# Editing an antibody Fv against a BlaI/MecI/CopY family regulator

The starting design is an antibody Fv that has no reliably predicted position on its target, a BlaI/MecI/CopY family transcriptional regulator from Bacteroidales. Every structure and outcome here is computed, and none is measured.

Target sequence: MKKLTPREEELMQIFWERGPLFVKDIVAGMPDPKPHTNTISTFVRILEEKGFLSHNSFGKSHQYYPIISSDDYQCYTIKGIINKFFNNSFTQMVSTLFKKEDISEEELRELLQKVEEAHKNKE

Starting design: VH: QVQLVESGGGLVKPGGSLRLSCAASGFTFSTYQMTWIRQAPGQGLEWVSYISTYGGTIYYADSVKGRFTISRDNAKNSLFLQMNSLRVEDTAVYYCARDSFPEPFNVWGQGTTVTVSS VL: DIQMTQSPSSLSASVGDRVTITCRASQSIEFYLNWYQQKPGKAPKLLIYAASSLKSGVPSRFSGSGSGTDFTLTISSLQPEDFATYYCQQDYSDNIYTFGQGTRLEIK

The two are predicted to dock like this:
Amino acid sequence: MKKLTPREEELMQIFWERGPLFVKDIVAGMPDPKPHTNTISTFVRILEEKGFLSHNSFGKSHQYYPIISSDDYQCYTIKGIINKFFNNSFTQMVSTLFKKEDISEEELRELLQKVEEAHKNKE
Amino acid sequence: QVQLVESGGGLVKPGGSLRLSCAASGFTFSTYQMTWIRQAPGQGLEWVSYISTYGGTIYYADSVKGRFTISRDNAKNSLFLQMNSLRVEDTAVYYCARDSFPEPFNVWGQGTTVTVSS
Amino acid sequence: DIQMTQSPSSLSASVGDRVTITCRASQSIEFYLNWYQQKPGKAPKLLIYAASSLKSGVPSRFSGSGSGTDFTLTISSLQPEDFATYYCQQDYSDNIYTFGQGTRLEIK
Repeated sequence: MKKLTPREEELMQIFWERGPLFVKDIVAGMPDPKPHTNTISTFVRILEEKGFLSHNSFGKSHQYYPIISSDDYQCYTIKGIINKFFNNSFTQMVSTLFKKEDISEEELRELLQKVEEAHKNKE
Repeated sequence: QVQLVESGGGLVKPGGSLRLSCAASGFTFSTYQMTWIRQAPGQGLEWVSYISTYGGTIYYADSVKGRFTISRDNAKNSLFLQMNSLRVEDTAVYYCARDSFPEPFNVWGQGTTVTVSS
Repeated sequence: DIQMTQSPSSLSASVGDRVTITCRASQSIEFYLNWYQQKPGKAPKLLIYAASSLKSGVPSRFSGSGSGTDFTLTISSLQPEDFATYYCQQDYSDNIYTFGQGTRLEIK
């Protein structure tokens, strides 16, 4: 999955919240004075090239929609942080946050309970 | 009319504190990321801090980390910069700026002057 | 950090001249490059975003070009009100917004 720039993330958030959109719909939702439609088209085509959007054709117009979910992108981003700063160890990340009191013991117990329930269902 | 107005600048001794405010009007403040940008006398522009729409993401320039705190109150359309342990090199005009896709920093205030000297 | 280097640091030109200011990024920033104009005693204002997109209300004599590491701001026919300092700025990198050092344009 390719990394998004801050501006590309802002545009993807619009799509994740509103679903399929034409470029004109994106521009119409922006405050005055509105940006040039060609500028928005450029950003949208970049997101399609990066594999985040696809489109349906309606004559000469394209209706764009996300093909990577917000959840999948968030998961990818978190995995990148764990790889870079915690040696690909989710346990290292959680232990660090717990030692710094950024995660409570109650939150850890809730997580453990969900994992135990999931494990039992697989048996 | 879209407008940003900074206040709270002044003269302060090294080690002192100031709180800057930025009042927003004419747009839906809660839907925009906000920034502080400063300019020392005779110098270029320096980004200081960033805050996301509801405060979930905050960034600081290395030169101010641990000393400055950005915050916002969306109900009051207000952005703040608490500046502690001020140094002479923090002397600058401080601008607040609205950050929005696709036009970064597309609205600026007129700035408020902070002077740090003995 | 991505460093932005502007050239020249200052220049003088006559009304009607074509003026070119350059900005070089220390690594590729694709097209995520913006230009600002600042007149003495005033806040900066955005001229160009996304390398070449002219902000609404900015005169058409201003244009931007470039991608990757090398970017250019051009004023096709310099006017007296264009006396100002010009800054480039990148918004490619997360959480760090780097400005160039500025180019001071003086009108002869």

Residues are numbered sequentially along each chain, not by an antibody scheme. Each variant is made from the current lead, initially the starting design, and compared with it.

## Heavy-chain P102→S; light-chain Y49→Q and Y92→F

This variant is inferior by the score, so the starting design stays. The edits remove a rigid proline from CDR-H3, an aromatic ring from the framework and a hydroxyl from CDR-L3. Neither design can be placed reliably, so contacts cannot explain the loss.

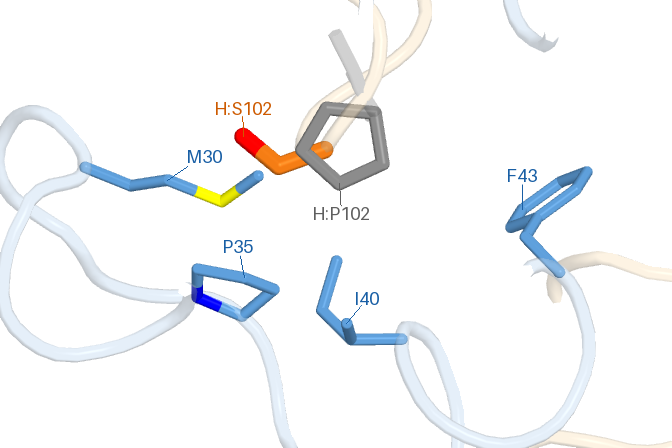
Heavy-chain P102→S, with the old side chain in gray, the new one in orange and target M30, P35, I40 and F43 in blue. Each close-up shows one of several predicted models, with close polar atoms joined by dashes; the description keeps to bonds found in a majority of the models.

## Heavy-chain S100→R; light-chain Y49→L and D94→F

These edits bring a predicted gain and are carried forward. The Fv now takes a defined position: heavy-chain R100 in CDR-H3 lies against target P31, light-chain L49 meets target T39, and light-chain F94 in CDR-L3 covers target P6 and R7. An aromatic ring plausibly suits the proline and the arginine's hydrocarbon stem better than aspartate does, though no edit can be credited alone.

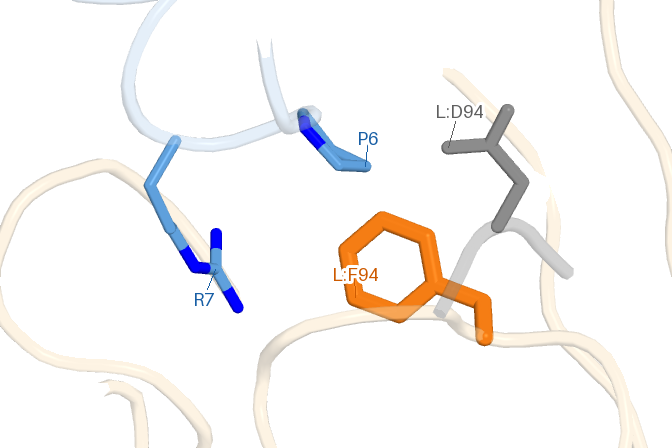
Light-chain D94→F beside target P6 and R7, with the old binder superimposed on the new pose.

## Heavy-chain Y54→G

This single edit is predicted to improve binding and joins the current lead. Neither residue at this CDR-H2 position makes a lasting target contact, so contacts do not explain the gain. Glycine may act indirectly by letting the loop relax.

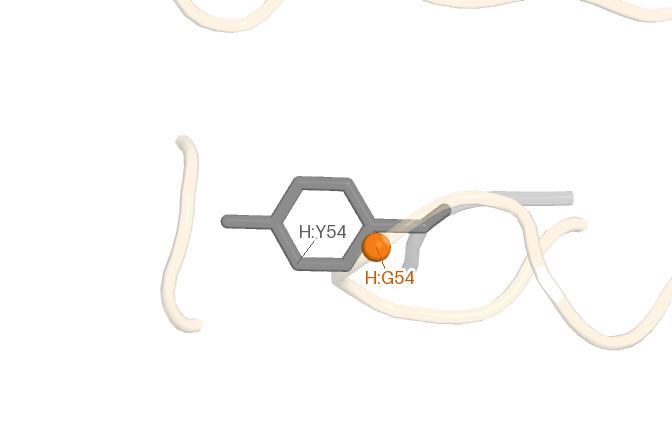
Heavy-chain Y54→G, with no target residue near enough to draw.

## Heavy-chain P102→Q; light-chain L49→F and Y92→G

The result is a large predicted loss, and the edits are dropped. In the current lead, heavy-chain P102 nestles among target M30, P35, T39 and I40, light-chain Y92 rests on target T5, and light-chain L49 grazes target T39. The variant has no dependable placement. Polar, flexible glutamine may fit the proline's mostly nonpolar site poorly, but the other edits could also contribute.

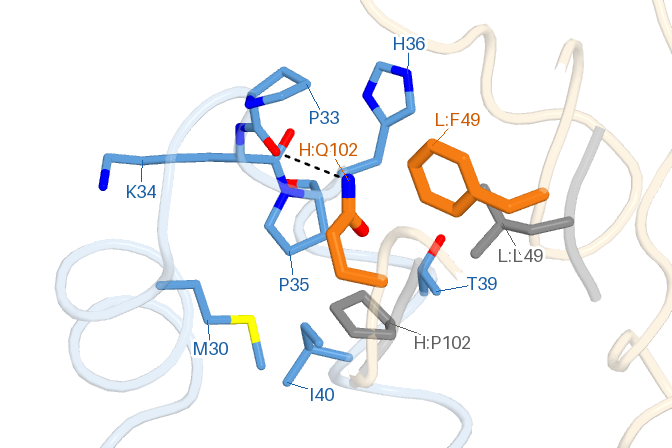
Heavy-chain P102→Q and light-chain L49→F near target M30, P35, H36, T39 and I40.

## Heavy-chain E103→N; light-chain F31→T

This pair is predicted to be severely damaging and is not kept. Beforehand, light-chain F31 in CDR-L1 lies across target T42, F43 and I46, while heavy-chain E103 only brushes target P35. Afterward, the Fv's position is uncertain. The lost ring is the likelier cause, since threonine can cover little of that hydrophobic helix face.

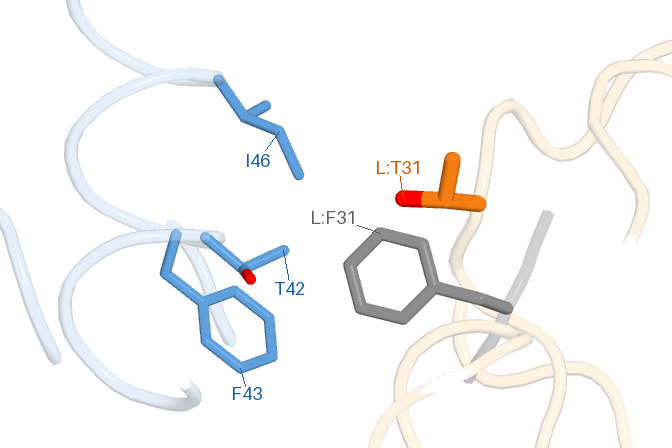
Light-chain F31→T beside target T42, F43 and I46.

## Heavy-chain Q33→N and P102→L; light-chain E30→N

By the score this variant is far inferior, and the current lead stands. Heavy-chain Q33 in CDR-H1 hydrogen-bonds to target E10 in the lead, and light-chain E30 sits near the similarly charged target E8. Removing that repulsion might help, yet the variant has no clear pose. Asparagine may be too short for the hydrogen bond, and leucine, though nonpolar, lacks proline's backbone constraint.

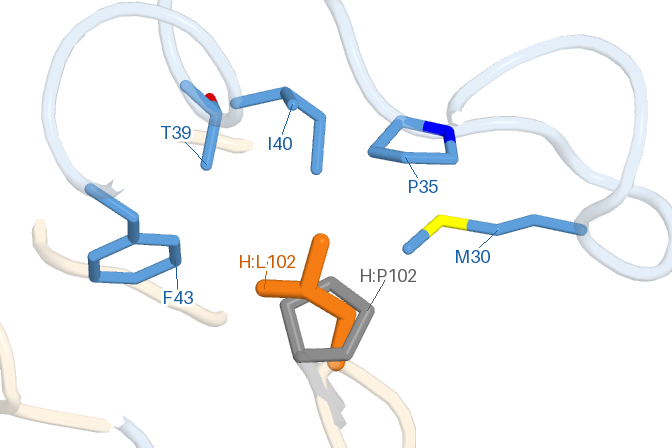
Heavy-chain P102→L among target M30, P35, T39, I40 and F43.

## Heavy-chain E103→Q; light-chain S93→D and Y97→F

The combination is predicted to be advantageous and becomes the current lead. Heavy-chain Q103 gains a hydrogen bond to the backbone of target P33, which its amide can donate and glutamate cannot. That bond may explain the gain, as the other edits add no contacts. Light-chain D93 gives up serine's faint touch on target P6, and light-chain F97 skims target R7 as tyrosine does. Heavy-chain P104 also stops packing against target R7.

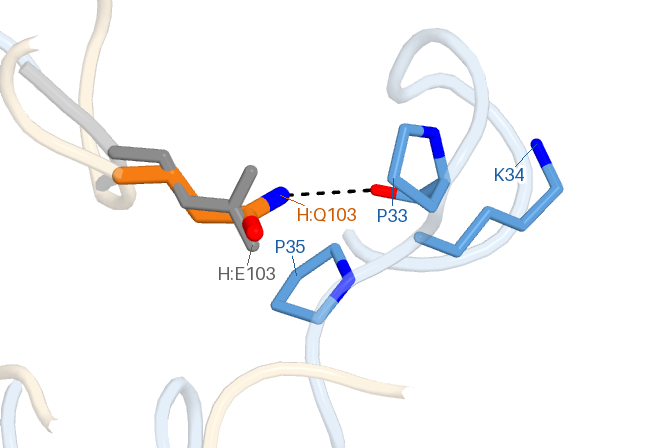
Heavy-chain E103→Q next to target P33, K34 and P35.

## Light-chain Y32→S and K55→Y

This variant is superior by the score, and both edits are kept. Light-chain Y32 hydrogen-bonds to target T5 and E8 and packs against these, R7 and F43; serine retains none of this. Light-chain L49 also loosens from target T39. In exchange, light-chain Y55 in CDR-L2 rests on target P33, which lysine hardly reaches, and light-chain S56 joins it. The new packing may outweigh the losses, but the contacts alone would not suggest a gain.

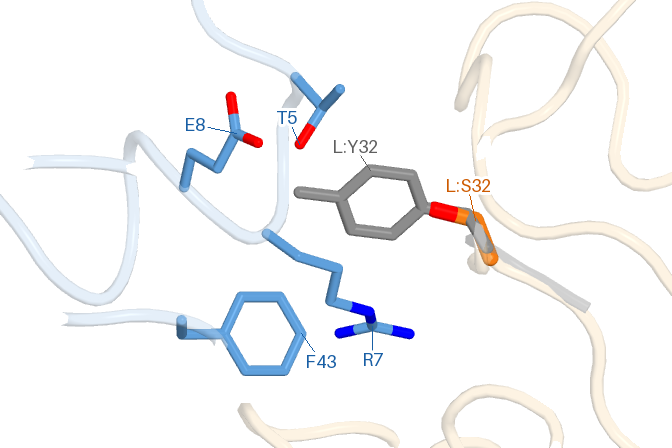
Light-chain Y32→S near target T5, R7, E8 and F43.

## Heavy-chain Y32→F and R100→K; light-chain F94→Y

These conservative edits are predicted to be tolerated, with no clear gain, and are not adopted. Heavy-chain K100 keeps arginine's contact with target P31, and heavy-chain F32 fits more closely against the same proline. Light-chain Y94 still covers target P6 and R7 and adds hydrogen bonds to target R7 and E10. Elsewhere, heavy-chain R98 bonds to the backbone of target D32, while light-chain F31 loses its packing on target F43, so the changes may cancel.

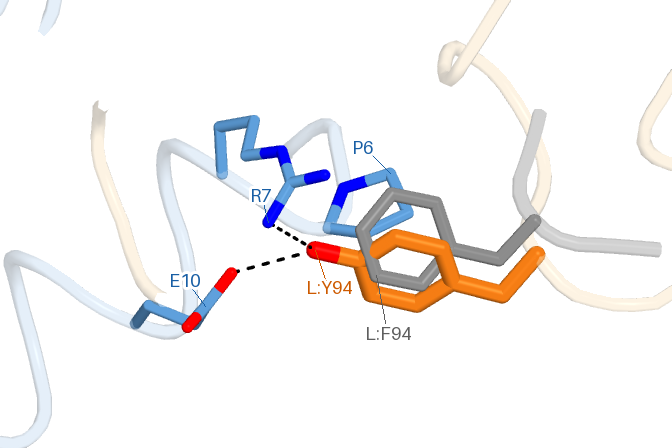
Light-chain F94→Y beside target P6, R7 and E10.

## Light-chain L54→Y

Predicted binding is about unchanged, so the current lead keeps leucine. Both side chains at this CDR-L2 position only graze target H36, suggesting a peripheral site where a larger ring adds little.

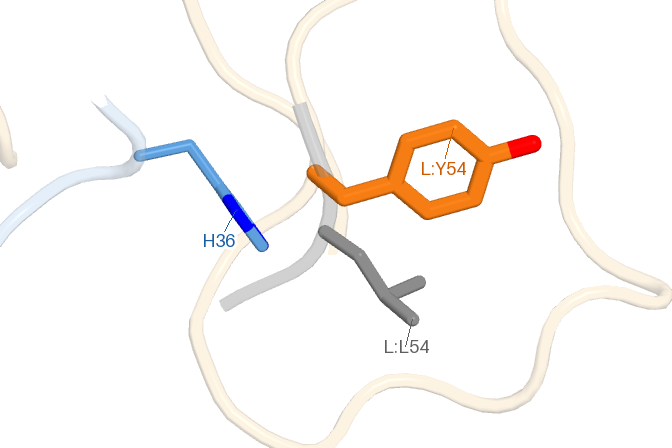
Light-chain L54→Y near target H36.

## Heavy-chain Y32→D, Q33→A and F101→W

The variant is level by the score and is set aside. Heavy-chain F101 in CDR-H3 sits among target R7, E10, L11, M30, I40 and F43, with its backbone bonded to E10. Tryptophan fills much the same site, reaching target I14 instead of F43 and bonding to the backbone of target R7. Heavy-chain D32 and A33 make no steady contacts, so the glutamine's bond to target E10 appears dispensable in this setting. Neighboring contacts also shift: heavy-chain R100 gains a bond to the target backbone as heavy-chain Q103 loses its own.

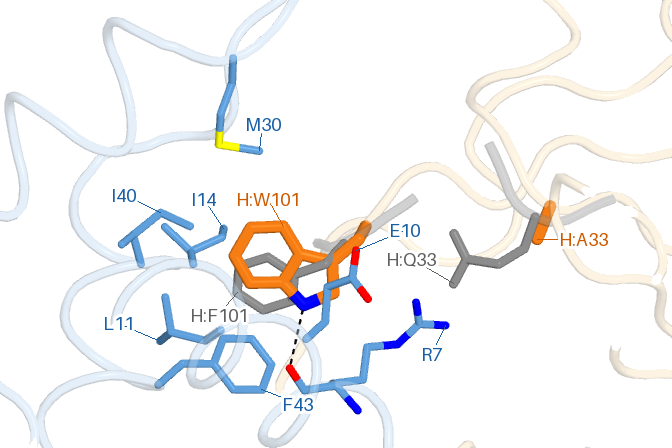
Heavy-chain F101→W and Q33→A with target R7, E10, L11, I14, M30, I40 and F43.

## Heavy-chain Y32→S; light-chain F94→D

Together these edits are predicted to impair binding, and neither is kept. Light-chain D94 only skims target P6, whereas phenylalanine covers both P6 and R7. Heavy-chain S32 gives up just a marginal contact with target P31, so the light-chain edit is the likelier cause. Although light-chain L49 regains target T39, light-chain F31 and Y55 lose packing, and heavy-chain F101 loses its backbone bond to target E10.

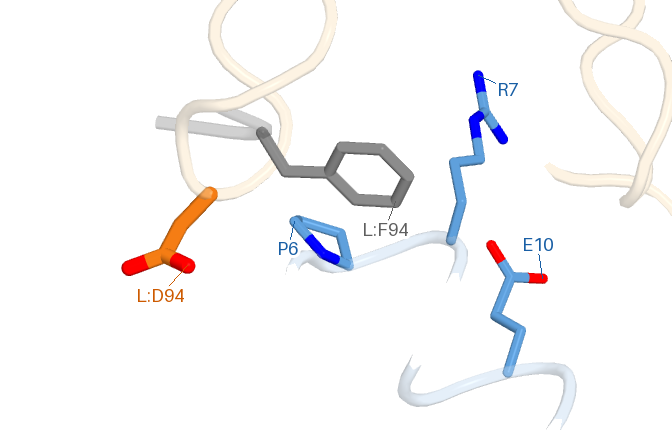
Light-chain F94→D beside target P6, R7 and E10.

## Heavy-chain Q33→L; light-chain L49→Y and F94→D

A large predicted loss leaves the current lead in place. Light-chain D94 forms a salt bridge with target K3 and still meets P6, while light-chain Y49 packs against target P35 and T39 and bonds to the H36 backbone. These contacts apparently cannot repay the missing ring over target R7 and the lost bond from heavy-chain Q33 to target E10. Packing on target P35, I40 and F43 by other binder residues also lapses, perhaps because the bulkier tyrosine shifts the fit.

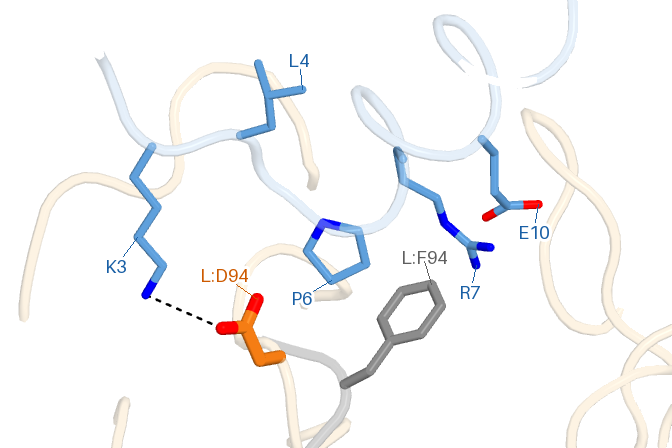
Light-chain F94→D with target K3, L4, P6, R7 and E10.

## Heavy-chain P102→R; light-chain F31→V and D91→A

This set is predicted to impair binding greatly and is discarded. The variant cannot be placed with confidence, and any of the edits could be responsible. Arginine brings charge to the proline's site by target M30 and I40, and valine offers less cover for target F43 and I46. Alanine removes the salt bridge from light-chain D91 in CDR-L3 to target R7.

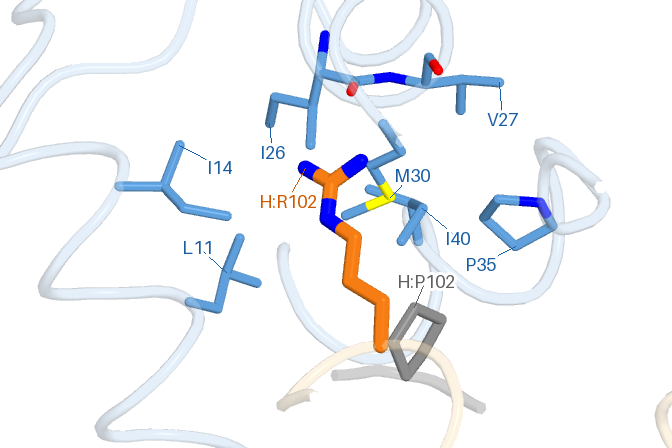
Heavy-chain P102→R near target L11, I14, M30, P35 and I40, with the variant superimposed on the earlier design's pose.

## Heavy-chain F101→K; light-chain E30→Q and F94→I

The variant is far inferior by the score and is not carried forward. No reliable pose remains. Lysine probably suits the hydrophobic site around target L11, M30 and F43 poorly, and isoleucine lacks the flat face that covers target P6 and R7. Any relief from removing the negative charge near target E8 is evidently insufficient.

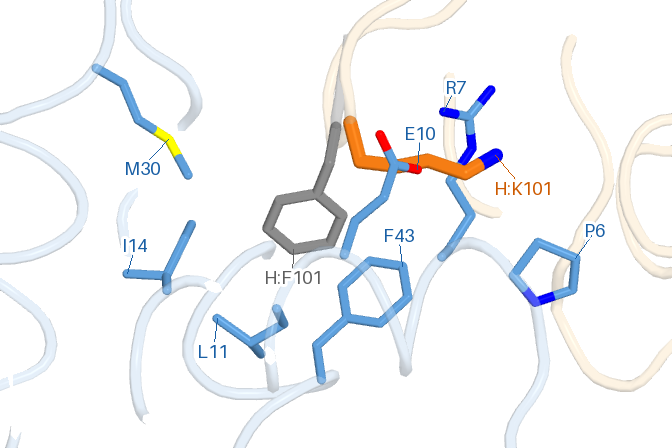
Heavy-chain F101→K near target R7, E10, L11, M30 and F43, with the variant superimposed on the earlier design's pose.

## The final design

The best design carries heavy-chain Y54→G, S100→R and E103→Q, with light-chain Y32→S, Y49→L, K55→Y, S93→D, D94→F and Y97→F. It is far superior to the start by the score, and its interface is predicted with moderate confidence.

Final sequence: VH: QVQLVESGGGLVKPGGSLRLSCAASGFTFSTYQMTWIRQAPGQGLEWVSYISTGGGTIYYADSVKGRFTISRDNAKNSLFLQMNSLRVEDTAVYYCARDRFPQPFNVWGQGTTVTVSS VL: DIQMTQSPSSLSASVGDRVTITCRASQSIEFSLNWYQQKPGKAPKLLILAASSLYSGVPSRFSGSGSGTDFTLTISSLQPEDFATYYCQQDYDFNIFTFGQGTRLEIK

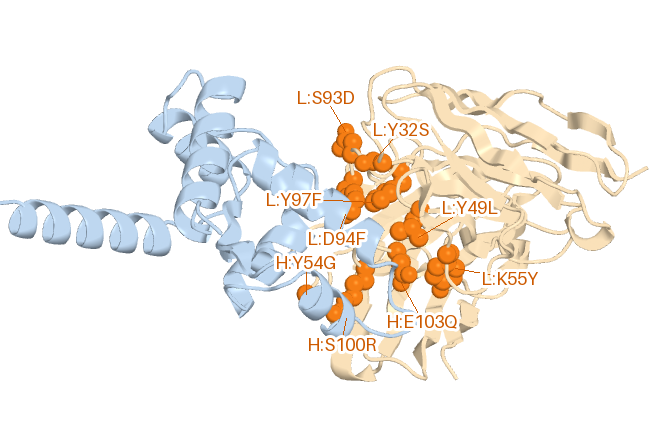
The final complex, with the target in pale blue, the binder in pale orange and side chains that differ from the start as orange spheres.

## What the target wants

The predictions favor nonpolar cover for the target's helices: an aromatic at heavy-chain 101 against target L11, M30 and I40, proline beside it at heavy-chain 102, and phenylalanine at light-chain 31 over target F43 and I46. Around target R7, they favor phenylalanine or tyrosine at light-chain 94, with salt bridges from light-chain D91 and heavy-chain D99. The target's proline-rich loop, from P31 to P35, appears suited to arginine or lysine at heavy-chain 100, glutamine at heavy-chain 103 and tyrosine at light-chain 55. Glycine at heavy-chain 54 is the only gain isolated by a single edit; the other preferences are inferred from contacts and grouped edits.

The predictions argue against positive charge at heavy-chain 101, replacing heavy-chain P102, and giving up the rings at light-chain 31 and 94. Extra polar contacts at the rim do not appear to make up for disturbed packing at the center.